Interviewer: The target is a winged helix-turn-helix domain-containing protein from Hyphomicrobiales: MPTTYAFGPFRLDVDGQLLFRHSELLPLGGRAVGLLHLLIQNAGQVVSKDVLIETAWSGLVVEESNLSVQIAALRRSLSVEKGADCWIETLARRGYRYIGPEASKLGSEPVHTPPLIMPKKPSIAVLPFDNLSDDPQQEYVARASSKTSL

The starting binder is a nanobody, numbered sequentially rather than by an antibody scheme: QVQLQESGGGLVQAGGSLRLSCAASGRSLSIYSVGWFRQAPGKEREFVAAISGLGGSTKYVDSVKGRFTISRDNSKNTVYLEMNSLKPEDTAVYYCGAILILVRTSPSPREYDYWGQGTQVTVSS

In silico complex, binder last:
Amino acid sequence: MPTTYAFGPFRLDVDGQLLFRHSELLPLGGRAVGLLHLLIQNAGQVVSKDVLIETAWSGLVVEESNLSVQIAALRRSLSVEKGADCWIETLARRGYRYIGPEASKLGSEPVHTPPLIMPKKPSIAVLPFDNLSDDPQQEYVARASSKTSL
Amino acid sequence: QVQLQESGGGLVQAGGSLRLSCAASGRSLSIYSVGWFRQAPGKEREFVAAISGLGGSTKYVDSVKGRFTISRDNSKNTVYLEMNSLKPEDTAVYYCGAILILVRTSPSPREYDYWGQGTQVTVSS
Repeated sequence: MPTTYAFGPFRLDVDGQLLFRHSELLPLGGRAVGLLHLLIQNAGQVVSKDVLIETAWSGLVVEESNLSVQIAALRRSLSVEKGADCWIETLARRGYRYIGPEASKLGSEPVHTPPLIMPKKPSIAVLPFDNLSDDPQQEYVARASSKTSL
Repeated sequence: QVQLQESGGGLVQAGGSLRLSCAASGRSLSIYSVGWFRQAPGKEREFVAAISGLGGSTKYVDSVKGRFTISRDNSKNTVYLEMNSLKPEDTAVYYCGAILILVRTSPSPREYDYWGQGTQVTVSS
């Protein structure tokens, strides 16, 4: 069955690789869909660059700049909702974290039965770091520039 | 996406042991939380054990604690359920499920997005 997640005004159709805001389809590539899926499923958790790359590029060897490009595209698509681009937080030298609204899995009907439904718990046990500017792309460029200081 | 296949089921006498395997293809299981569930005829699918993607955190239903062990071998892209001291009450079809959750597990089958086809375990008295 299709897996769909709702978070704030957004819906993510994982199998269809589609992102919606209300009824509007938003431009987002399949790799960025995979990153968003991982991030919202692990809200509050720092997700390392290696894990994000493994999710979006499954077994391929890619540079971290490819990850930064996809994160930027994801933030751009979210920015149609004021402030939502900030829901993806960069933690310098560590990775990225989703700090937006809790995501809910859709596509299960309101159940005619289960008397005991597993409680959904937001996993916000990790305090955010104040990382001001160290995304992987900036760090990559900065190191290349310092190499030319003559 | 990830495709899962269970194996290792069969008929065993009470007190015996089996090892179930949940082999994955399409994607690495190393970033997935994997759970084992079982379903006896006429009953709902119930939680047995789970292991997180990172850190290897495990959780078991009380009725199997001390008898069953879940483990992960990322080099074989496989999660195992070692079942010891089997009882007739353990008779069921066993399913593995996976979800893209890194550090926690879930006992709720509704949270899991990917499922295998199941393997029968029958424990004779």

How does it sit?

Designer: Every structure and binding verdict here is computed, not measured. The binder leans on its CDR3 loop. Its Leu100 lies against target His37 and Leu38, its Leu102 nestles among target Leu38, Asn42, Val47 and Val51, and both backbones hydrogen-bond to that Asn42. Binder Asp113 meets target Thr3, hydrogen-bonds to Tyr5 and forms a salt bridge with Lys105, which also bonds to the backbones of binder Arg110 and Tyr112. CDR1 reaches target Val51, Thr55 and Ser58.

Interviewer: Would V103Y be a gain or a loss for binding?

Designer: A large predicted gain. Valine and tyrosine both rest against target Gln45, so the contacts don't explain it, though the larger ring may encourage the accompanying shift in pose. This mutant becomes the parent, on which further changes are made.

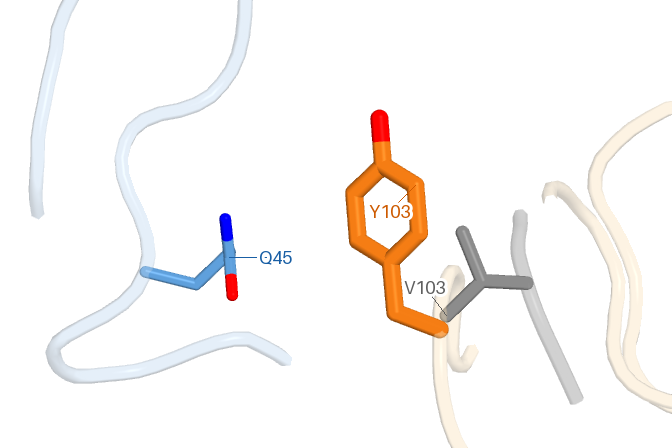
V103Y beside target Gln45, with the old side chain gray, the new one orange and target residues blue. The close-ups each come from a single predicted structure, whose polar contacts are dashed; the text counts only contacts that most of the models share.

Interviewer: Does L100W/L102I/E111R outperform the parent?

Designer: No, it is predicted to underperform badly, with no reliable pose. Both well-packed leucines change shape, while binder Glu111, which grazed target Lys105, reverses charge. Any of these could contribute.

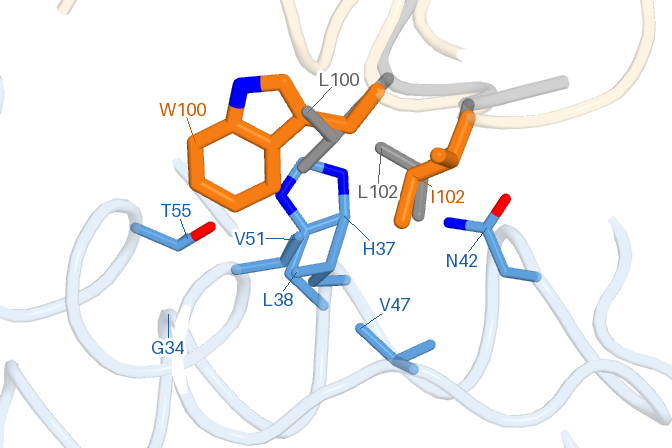
L100W and L102I near target His37, Leu38, Asn42 and Val51.

Interviewer: Is R110G favourable or unfavourable?

Designer: Neither; it looks neutral in the prediction, so the parent stays. Glycine loses the packing against target Pro110 but keeps the backbone bond to target Lys105, suggesting the arginine side chain is dispensable.

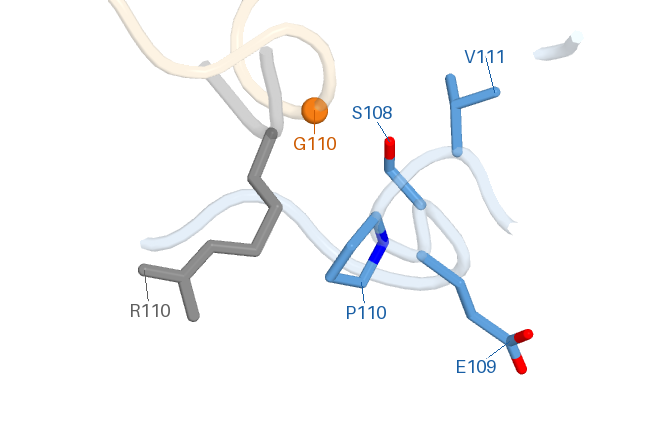
R110G near target Ser108, Glu109, Pro110 and Val111.

Interviewer: Would you expect L100F to improve, impair or maintain binding?

Designer: It likely impairs it severely. Phenylalanine keeps leucine's contacts and adds target Gln41 and Thr55, while the pose shifts. The contacts give no clear cause, but touching more of the target needn't mean fitting it better.

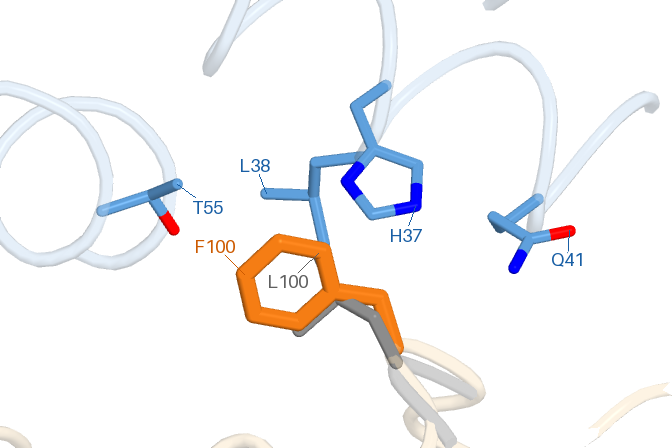
L100F among target His37, Leu38, Gln41 and Thr55.

Interviewer: Is G26A/L29I/I101R a gain or a loss?

Designer: A predicted gain, and the new parent. Binder Ile101 only brushed target Gln41 and Asn42, whereas the longer, polar arginine packs against Gln41 and hydrogen-bonds to it. Binder Ile99 and Arg104 also engage that glutamine. In CDR1, Ala26 grazes target Ser58 and position 29 still has no steady partner. Arginine is the plausible contributor, but it isn't tested alone.

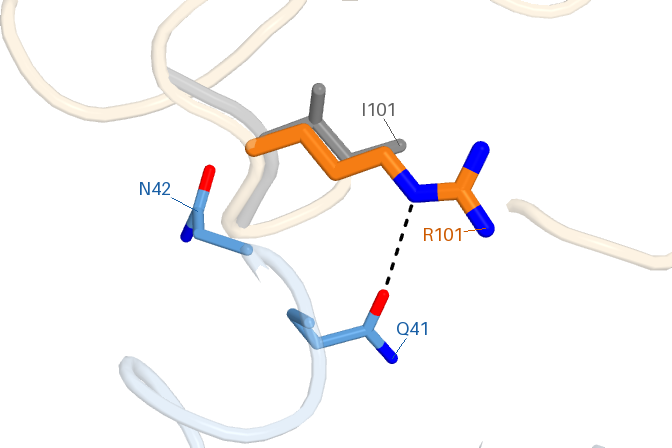
I101R beside target Gln41 and Asn42.

Interviewer: Does L54I bind better than this parent?

Designer: No, it is predicted to bind worse. Either side chain at this CDR2 position just skims target Val51. Branching nearer the backbone may nudge the loop, since the pose moves and binder Arg101 stops packing against target Gln41.

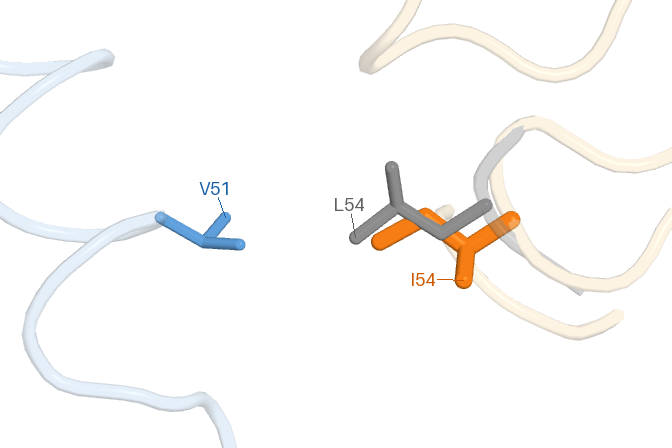
L54I near target Val51, with the old binder laid onto the new pose.

Interviewer: Is G53A/I99N favourable or unfavourable?

Designer: Favourable, as modelled, and both changes carry forward. Binder position 53 has no steady contact either way, and Asn99 gives up isoleucine's packing against target Gln41. In the shifted pose, binder Leu100 picks up Gln41 and binder Ile31 reaches target Glu54, though binder Arg104 loses its hydrogen bond. The benefit may be indirect, through loop positioning.

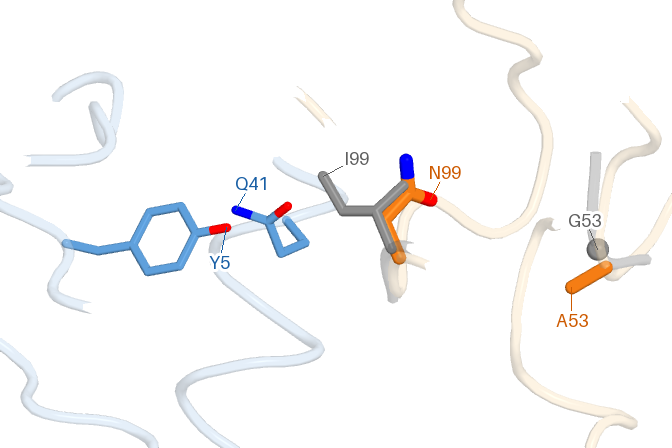
I99N and G53A, shown with target Tyr5 and Gln41.

Interviewer: What is your estimate for L102F?

Designer: It likely impairs binding greatly, and no dependable pose emerges. Leucine fits among target Leu38, Asn42, Val47 and Val51, a largely nonpolar site that may not accommodate a rigid ring.

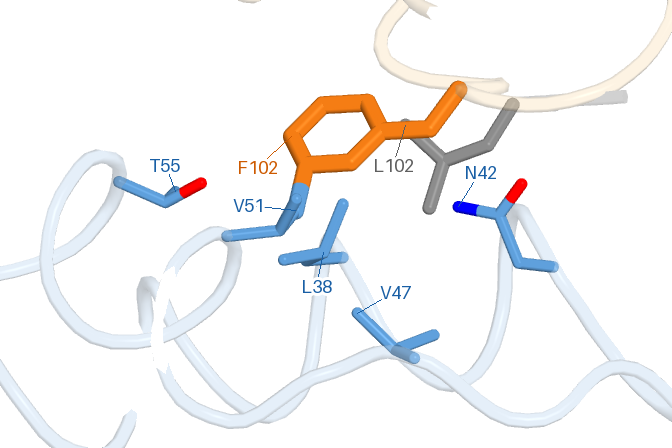
L102F with target Leu38, Asn42, Val47, Val51 and Thr55.

Interviewer: Would L102Y be a gain or a loss?

Designer: A large predicted loss, again without a trustworthy pose. Tyrosine brings a similar ring plus a hydroxyl, so it probably suits leucine's site no better.

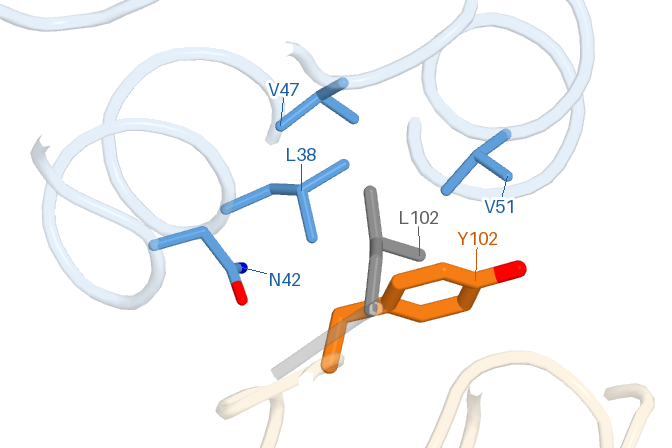
L102Y with target Leu38, Asn42, Val47 and Val51.

Interviewer: Does L102P outperform the parent?

Designer: No, its computed binding is far worse. Of leucine's partners, only target Leu38 remains. Proline lacks a backbone amide hydrogen, which may explain the lost bond to target Asn42. The binder shifts, and although its Tyr103 gains packing, its Tyr112 loses the bond to target Lys105.

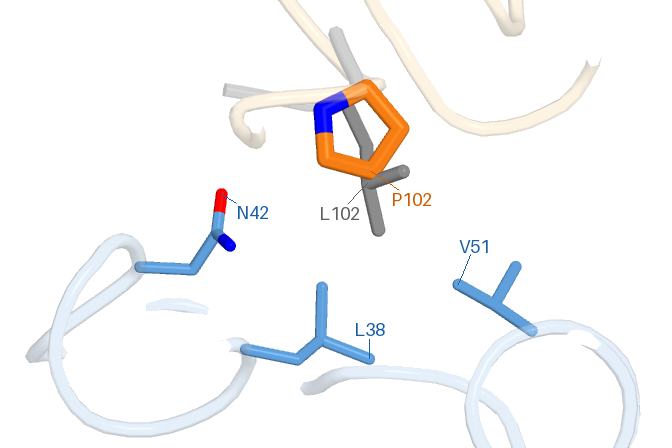
L102P near target Leu38, Asn42 and Val51, with the old binder laid onto the new pose.

Interviewer: Would you call L100R/L102M favourable or unfavourable?

Designer: Strongly unfavourable in the prediction, with no convincing pose. Placing a charge beside target Leu38 could be costly, as could swapping the other branched leucine for flexible methionine. Their effects can't be separated.

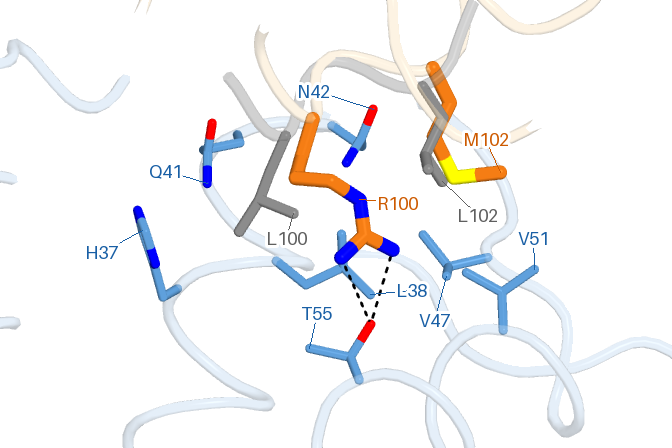
L100R and L102M near target His37, Leu38, Gln41, Asn42 and Val51.

Interviewer: Should L100Y/R110H/Y112A improve, impair or maintain binding?

Designer: It is expected to impair it sharply. The changes affect both the leucine against target His37 and Leu38 and the stretch whose backbone holds target Lys105. Without a reliable pose, the cause stays open.

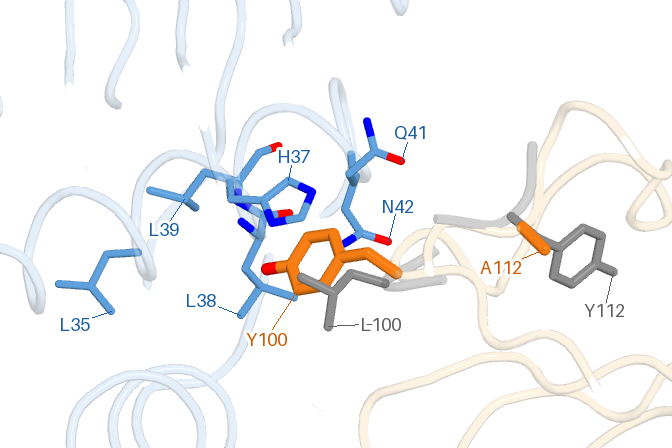
L100Y and Y112A with target His37, Leu38, Gln41 and Asn42, the mutant laid onto the parent's pose.

Interviewer: Is L100V/R101A/Y114L a gain or a loss?

Designer: A large modelled loss. Valine keeps leucine's partners, but binder Ala101 only brushes target Gln41 and Asn42, and binder Leu114 loses tyrosine's light touch on target Val14 and His37. Three smaller side chains may together leave the interface too loose.

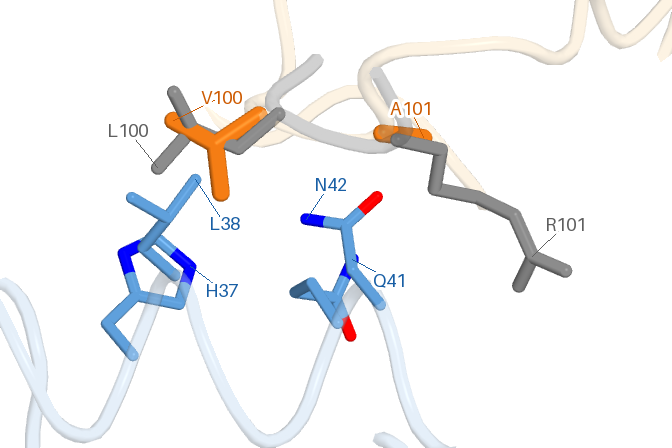
L100V and R101A beside target His37, Leu38, Gln41 and Asn42.

Interviewer: Does R110Q outperform the parent?

Designer: No, they are predicted to perform alike, and the parent stays. Glutamine drops arginine's bond to the backbone of target Lys105, but its own backbone still bonds to that lysine. Again the side chain seems to matter little.

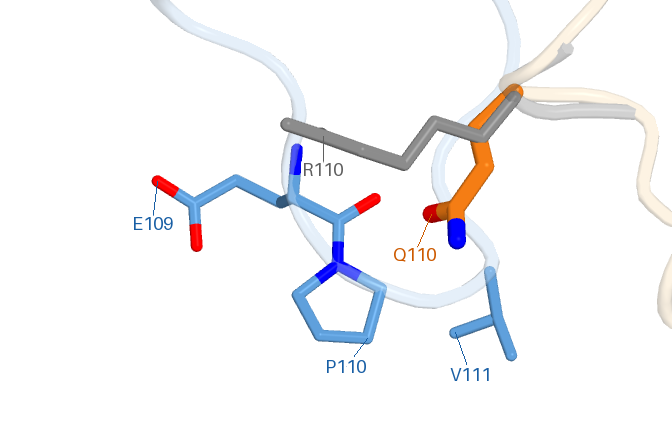
R110Q near target Glu109, Pro110 and Val111, with the old binder laid onto the new pose.

Interviewer: Is L100G/L102M/R110I favourable or unfavourable?

Designer: Very unfavourable, as computed. Backbone bonds survive at all three positions, but glycine loses leucine's packing and methionine no longer lies against target Leu38. Given the tolerance at binder position 110, I suspect that lost nonpolar contact.

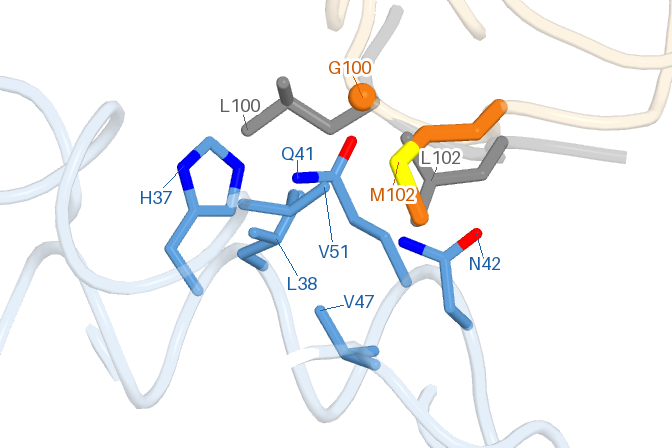
L102M and L100G among target His37, Leu38, Gln41, Asn42, Val47 and Val51.

Interviewer: What would you estimate for S30L/L102E/D113T?

Designer: It likely impairs binding heavily, leaving no credible pose. Binder Ser30 only grazed target Glu54, so the likelier causes are glutamate's charge in leucine's nonpolar site and removal of the charge that paired with target Lys105.

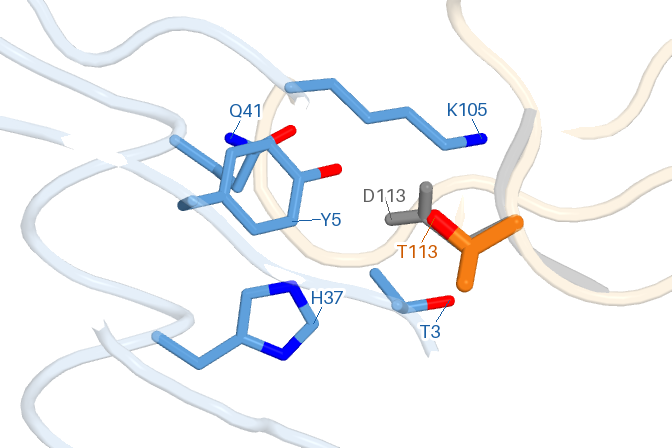
D113T with target Thr3, Tyr5 and Lys105, the mutant laid onto the parent's pose.

Interviewer: Would D113S alone be a gain or a loss?

Designer: A large predicted loss. Serine hydrogen-bonds to target Lys105 but gives up the salt bridge and the contacts with target Thr3 and Tyr5. Binder Arg101 also loses its packing against target Gln41. Aspartate's charge and reach probably both count.

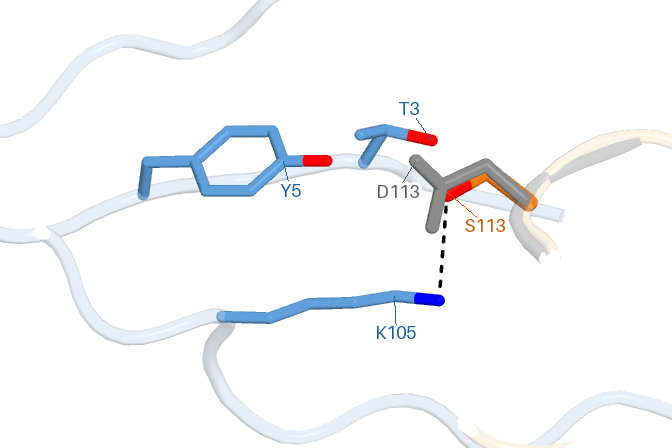
D113S near target Thr3, Tyr5 and Lys105, with the old binder laid onto the new pose.

Interviewer: Which design comes out best overall?

Designer: The one carrying G26A/L29I/G53A/I99N/I101R/V103Y, with a confidently modelled interface and far better predicted binding than the start: QVQLQESGGGLVQAGGSLRLSCAASARSISIYSVGWFRQAPGKEREFVAAISALGGSTKYVDSVKGRFTISRDNSKNTVYLEMNSLKPEDTAVYYCGANLRLYRTSPSPREYDYWGQGTQVTVSS

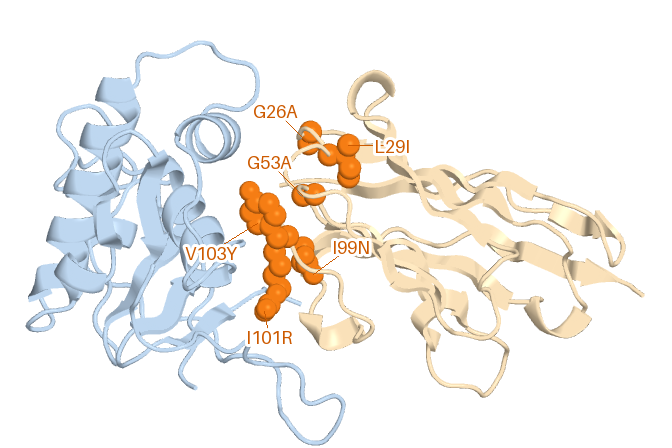
The final complex, with the target pale blue, the binder pale orange and side chains that differ from the start as orange spheres.

Interviewer: So what does this target want from a binder?

Designer: The predictions favour leucines at binder positions 100 and 102, covering the patch around target Leu38 while their backbones bond to target Asn42. They favour aspartate at 113, pairing with target Lys105 and Tyr5, and tyrosine at 103, although it isn't a main contact in the final interface. Arginine at 101 appears to suit target Gln41, while position 110 works through its backbone and tolerates glycine or glutamine.

They argue against phenylalanine at 100, aromatic rings or proline at 102, serine at 113 and isoleucine at 54. Other replacements for the two CDR3 leucines, whether small, flexible or charged, also look risky, though those appear only alongside further changes.